Researcher: The target is a fibronectin type-III domain-containing protein from a bioreactor metagenome: MANQLQEQYHRYPALIPAYTHLHDRLPKEVSGLKAEWTKEGYLLHWKAEQSDTNPELARYFVVYCFKAGEKADITNPANIVTITNKTFYLLPYEKGNDKYKYVVTAVDRFHNESKKGKSKKVKL

The starting design is a 68-residue minibinder: GHHDDEEEDEALAREMEREMERFMEKHGAAFAEQGGRMEDFRRISFVLFHREYKRVRAERRAAKKAKQ

Structure prediction before any mutation:
Amino acid sequence: MANQLQEQYHRYPALIPAYTHLHDRLPKEVSGLKAEWTKEGYLLHWKAEQSDTNPELARYFVVYCFKAGEKADITNPANIVTITNKTFYLLPYEKGNDKYKYVVTAVDRFHNESKKGKSKKVKL
Amino acid sequence: GHHDDEEEDEALAREMEREMERFMEKHGAAFAEQGGRMEDFRRISFVLFHREYKRVRAERRAAKKAKQ
Repeated sequence: MANQLQEQYHRYPALIPAYTHLHDRLPKEVSGLKAEWTKEGYLLHWKAEQSDTNPELARYFVVYCFKAGEKADITNPANIVTITNKTFYLLPYEKGNDKYKYVVTAVDRFHNESKKGKSKKVKL
Repeated sequence: GHHDDEEEDEALAREMEREMERFMEKHGAAFAEQGGRMEDFRRISFVLFHREYKRVRAERRAAKKAKQ
């Protein structure tokens, strides 16, 4: 209890390093990142080994969107469009006139985020 | 000096905390609806914004050094 109270006084920077030291490996990058038309619309989808219980496997995915000329910098949370436990995302298709690129990262149960993989360019 | 850097770092940290709160307000309901655990969502959000904090802090310090 006393240690937890001390951690509250150093709230923002102190919580993560202690927890993430339990598991240093990053999860595998997603594979097969594609965009395809389906009955539900224009769907971004990917493949990953996923588990709620295996600490080495993905639990969630972070989906990022960047404008085509923008650097795909995943350190900026403003580019996140969703965090999901699914392996797909319904793209907000309009008229196909605007170019974007999407990146998907995997997150394990210790909240480690994979390296970014290849981006997928789309017209929305 | 060092005191100026500390004040800037603290102000940046508070800005990032406000952005993280807005992020959680924006995305939290959808995450929960999918069956995501809200404890996981809060911790993932913290990791993402702590990384952004460190990135921005490093950029500001590099820019100051380039002016010297």

Where do they meet?

Modeller: Two binder helices cover a hydrophobic patch formed by target Y60, P77, I80, I83 and V107, with polar contacts to target R59, T75, T84 and E113. All structures and binding effects here are predictions, and experiments might show otherwise. Each mutant is compared with the reference, the best design so far.

Researcher: What do F31→M and R55→H do?

Modeller: F31, in helix 1, rests against target Y60 and I83, while R55, in helix 2, hydrogen-bonds to target T75. The mutant ranks far lower. M31 keeps only I83, and H55 just grazes the target. Losing either the aromatic packing or the hydrogen bond could be responsible.

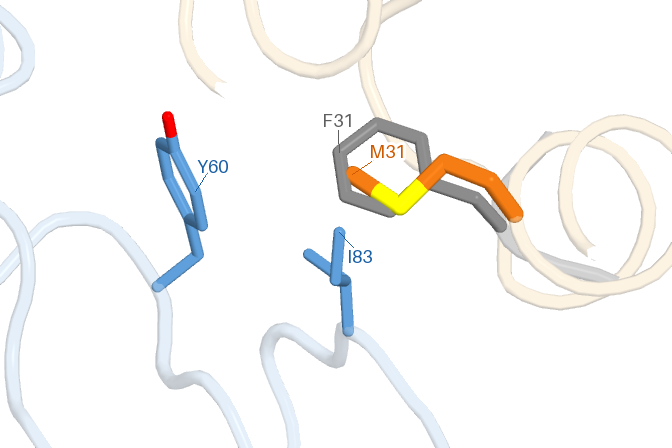
F31→M beside target Y60 and I83, with the old side chain gray, the new one orange and target residues blue. These views use one predicted model apiece and draw its polar contacts as dashes; some don't hold up in repeat predictions, and the text doesn't count them.

Researcher: And R37→I with D40→S?

Modeller: The backbone of loop residue R37 hydrogen-bonds to target Y60. D40, in helix 2, also bonds to Y60 and forms a salt bridge with target R59. These mutations are predicted to weaken binding greatly. Those polar links all disappear, which probably explains the drop.

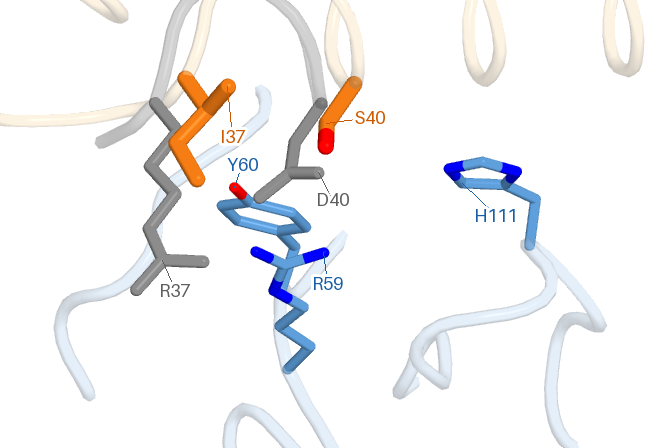
R37→I and D40→S with target R59, Y60 and H111.

Researcher: What about R51→P?

Modeller: From helix 2, R51 pairs with target E113, touches T75 and hydrogen-bonds to the I74 backbone. Proline ranks much lower. It makes no lasting target contact and may also distort the helix.

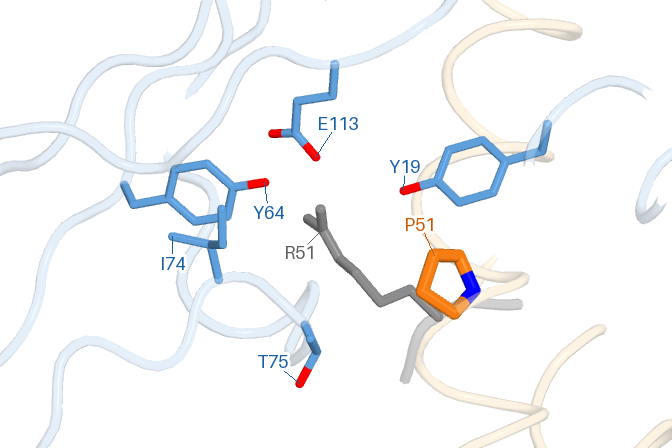
R51→P with target I74, T75 and E113.

Researcher: How does Q34→L fare?

Modeller: Q34, in helix 1, hydrogen-bonds to target T84 and the N85 backbone. Leucine is predicted to weaken binding sharply. No reliable pose emerges, so I can only suggest that its inability to make those side-chain bonds matters.

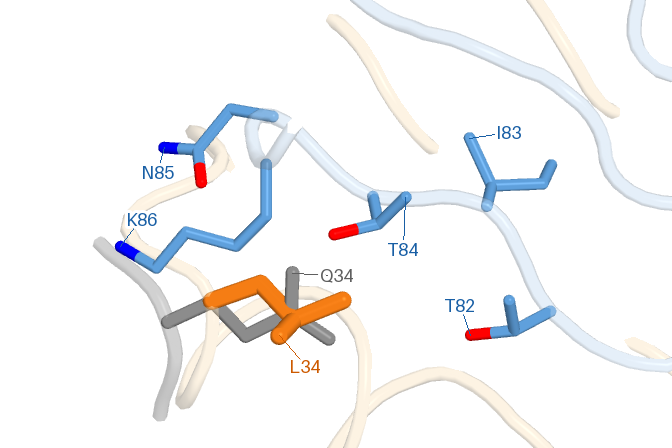
Q34→L, laid onto the reference pose, near target T84 and N85.

Researcher: And Q34→E with R37→D?

Modeller: Q34 has those same bonds, and R37 lies near the similarly positive target R59. This mutant ranks higher and becomes the reference. E34 keeps the bonds, adds one from its backbone to target N85 and touches K86. D37 retains the backbone bond to target Y60 and plausibly relieves repulsion. Either mutation could supply the gain.

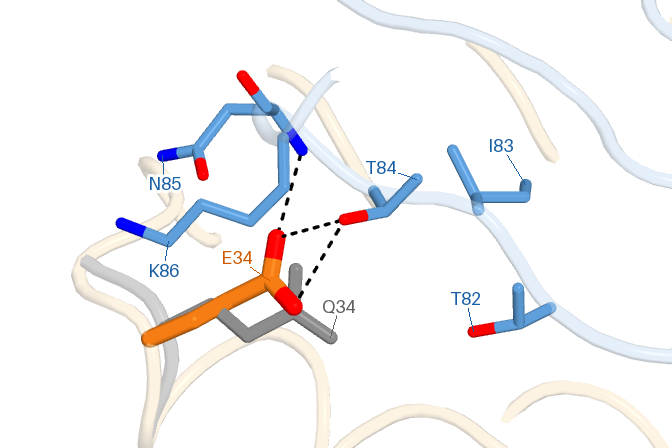
Q34→E with target T84, N85 and K86.

Researcher: What happens with G36→H and R51→A?

Modeller: G36, in the loop, brushes target Y60 and N85, while R51 pairs with target E113. The pair ranks far lower. Its pose is uncertain, but lost charge or a crowded loop might be the cause.

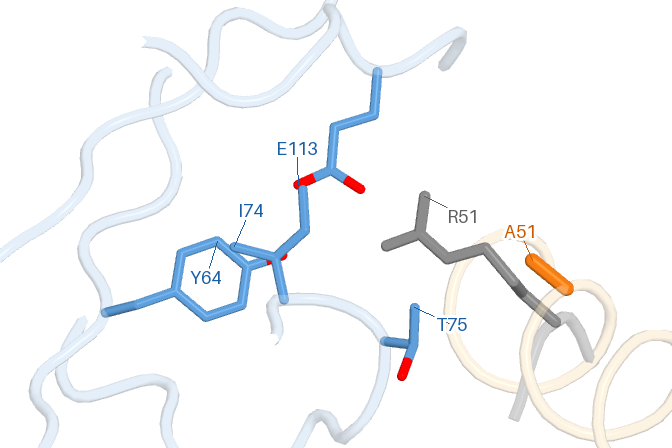
R51→A near target I74, T75 and E113.

Researcher: And F41→I with Y53→E?

Modeller: In helix 2, F41 leans on target I83, and Y53 has no steady partner. The mutations are predicted to weaken binding substantially. I41 still reaches I83 and E53 stays unengaged, so the contacts offer no clear explanation.

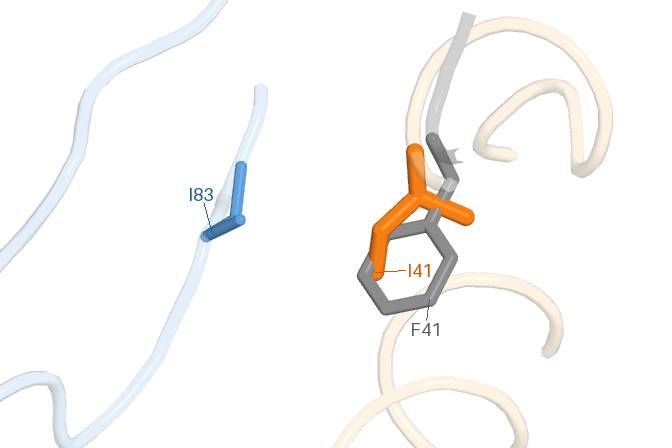
F41→I beside target I83.

Researcher: What about D40→L and F46→V?

Modeller: D40 links target R59 and Y60, while F46, on the same helix, has no regular contact. This ranks much lower. V46 meets target L15 and I16, and L40 lies against R59, Y60 and H111. Added packing apparently cannot replace aspartate's polar bonds, even with binder D37 now pairing with R59.

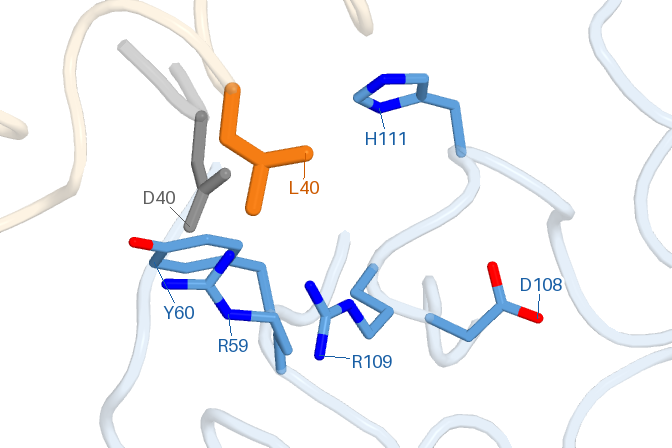
D40→L with target R59, Y60 and H111.

Researcher: How about G36→I with F41→L?

Modeller: G36 skims target Y60 and N85, and F41 contacts I83. Together they rank far lower. L41 keeps I83 and I36 presses on target Y60 and T84, but binder F31 loses Y60 and E34 loses its bonds to N85. Bulk in the loop may displace its neighbours.

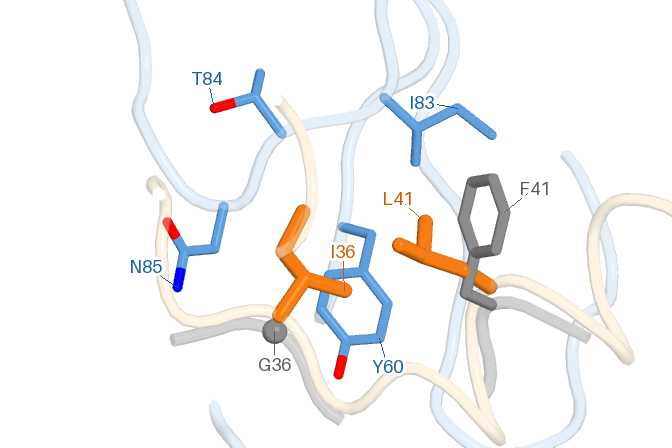
G36→I and F41→L with target Y60, I83, T84 and N85.

Researcher: And E6→I with D40→Q?

Modeller: E6, in helix 1, has no steady target contact, whereas D40 bonds to target R59 and Y60. Binding is predicted to weaken markedly. I6 remains free, Q40 hydrogen-bonds to target R59, H111 and the D108 backbone, and the pose shifts, drawing binder I44 off Y60 and H111. A longer, neutral side chain seems a poor substitute for aspartate.

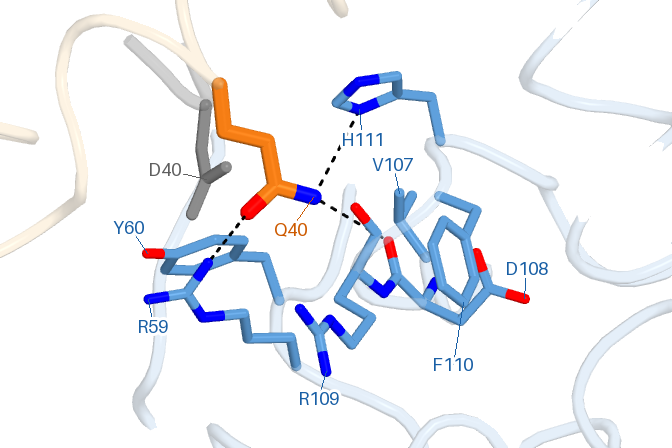
D40→Q with target R59, Y60, D108 and H111.

Researcher: What do L48→F and F49→M do?

Modeller: These helix 2 residues cover target I80 and P77, respectively. The mutant ranks about level, so the reference stays. Both contacts survive a shift in pose, and F48 adds target V62 and E113. This patch appears to tolerate different hydrophobic shapes.

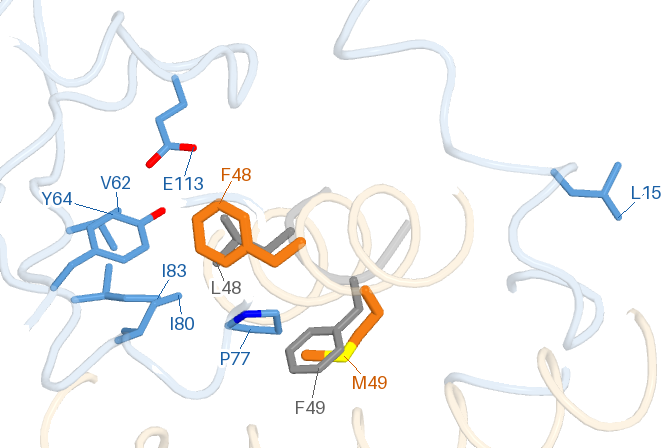
L48→F and F49→M with target V62, P77, I80 and E113.

Researcher: And H27→S with F46→I?

Modeller: H27, in helix 1, rests on target V81 and bonds to its backbone, while F46 lacks a steady partner. The mutant ranks far lower. S27 keeps the bond without the packing, and I46 reaches target Y9. The pose moves and binder D37 loses its bond to target Y60, which may contribute.

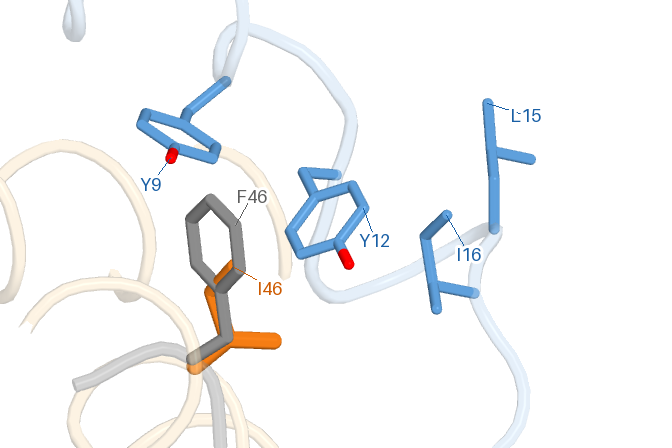
F46→I near target Y9, Y12, L15 and I16.

Researcher: What about R51→K?

Modeller: R51 engages target I74, T75 and E113. Lysine is predicted to strengthen binding and joins the reference. It preserves those interactions, and binder R55 regains packing against T75. The smaller positive group may fit better, though the contacts barely distinguish the two.

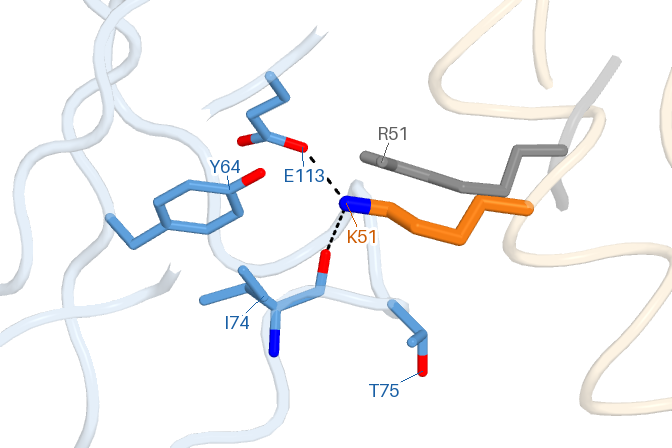
R51→K with target I74, T75 and E113.

Researcher: And K51→Q?

Modeller: K51 holds those same partners. Glutamine ranks much lower. Only the target T75 contact remains, and the pose shifts. Alongside proline and alanine, this suggests that positive charge facing target E113 matters.

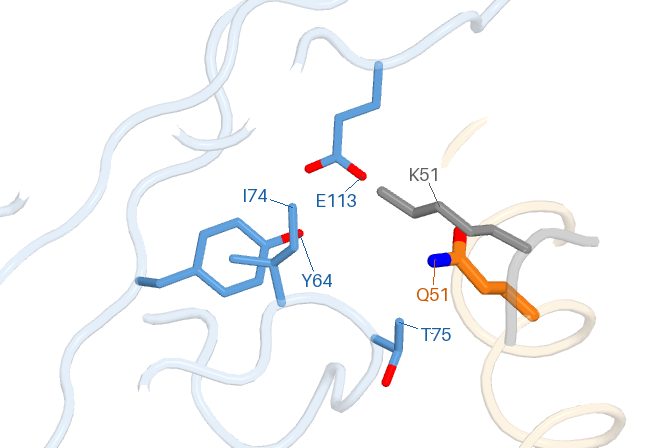
K51→Q with target I74, T75 and E113.

Researcher: How do E21→P and E52→R fare?

Modeller: E21, in helix 1, has no lasting contact, and E52, in helix 2, touches target P77. The mutant ranks higher, and both mutations carry forward. R52 keeps P77, adds target N76 and forms a salt bridge with D73, although binder K51 and R55 lose hydrogen bonds. The new charge pair is a likely reason, but P21, still unengaged, could contribute.

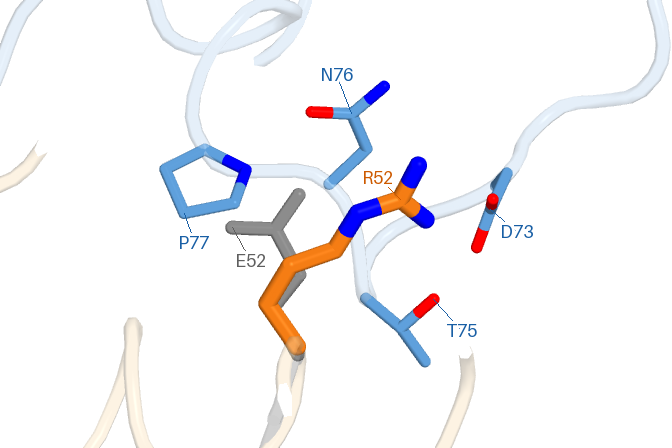
E52→R with target D73, N76 and P77.

Researcher: What about M16→L with H50→Y?

Modeller: M16, in helix 1, has no regular partner. H50, in helix 2, bonds to the target P13 backbone and touches P17. Predicted binding is essentially unchanged, and the reference stands. L16 stays free while Y50 settles against target Y12, perhaps offsetting the lost contacts.

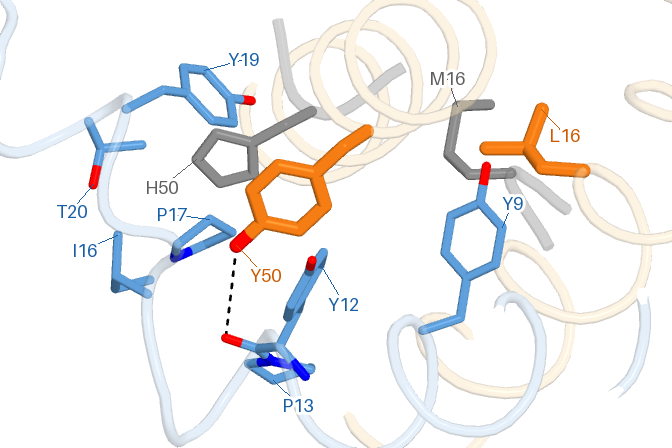
M16→L and H50→Y near target Y12, P13 and P17.

Researcher: And G36→W with R52→A?

Modeller: G36 lightly touches target Y60 and N85, and R52 pairs with D73. These mutations are predicted to weaken binding greatly. A52 retains only target P77. W36 lies against Y60 and N85, the pose shifts, and binder F31, E34 and D37 lose interactions there. Both crowding and the missing salt bridge are plausible causes.

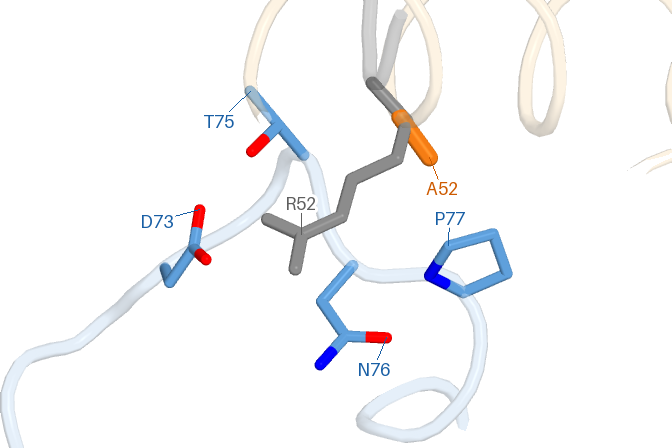
R52→A with target D73, N76 and P77.

Researcher: What do Y53→F and R55→K do?

Modeller: Y53 now touches target A14, and R55 rests on T75. The mutant ranks about the same and is not kept. F53 loses its contact, K55 keeps T75, and binder K51 regains its bond to target I74, so small effects may cancel.

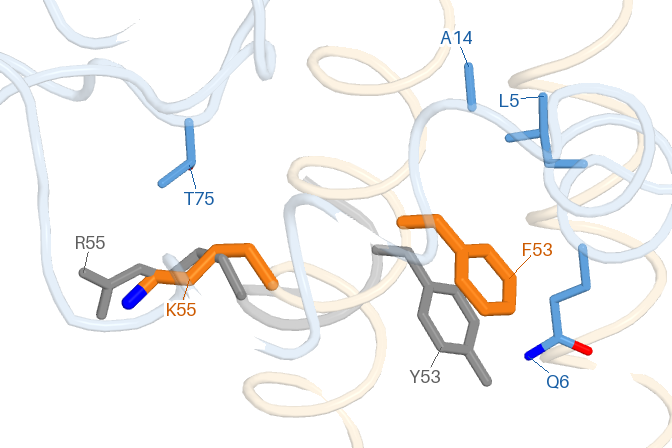
Y53→F and R55→K near target A14 and T75.

Researcher: Which design is best overall?

Modeller: The one carrying E21→P, Q34→E, R37→D, R51→K and E52→R ranks far higher than the start, with a confidently predicted interface: GHHDDEEEDEALAREMEREMPRFMEKHGAAFAEEGGDMEDFRRISFVLFHKRYKRVRAERRAAKKAKQ

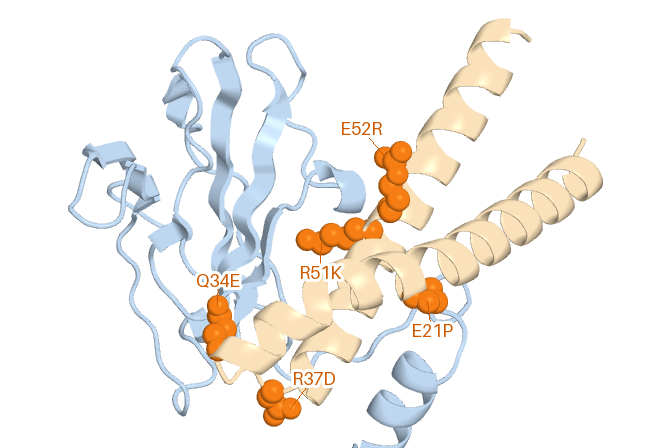
The final complex, with the target pale blue, the binder pale orange and side chains that differ from the start as orange spheres.

Researcher: So what does this target want from a binder?

Modeller: The predictions favor a hydrophobic centre, with binder F23, F31, F41, I44, L48 and F49 covering target Y60, P77, I80, I83 and V107, and some latitude at 48 and 49. Around it they favor matched charges: aspartate at 40 for target R59, a positive residue at 51, preferably lysine, for E113, and arginine at 52 for D73. Binder position 34 suits a hydrogen-bonding side chain facing target T84 and N85, with E34 and D37 favored together.

They argue against removing the charge at 40 or 51, placing leucine at 34, enlarging G36, or replacing the rings at 27, 31 and 41. Only positions 34 and 51 have single mutants behind them, so the other preferences are less certain.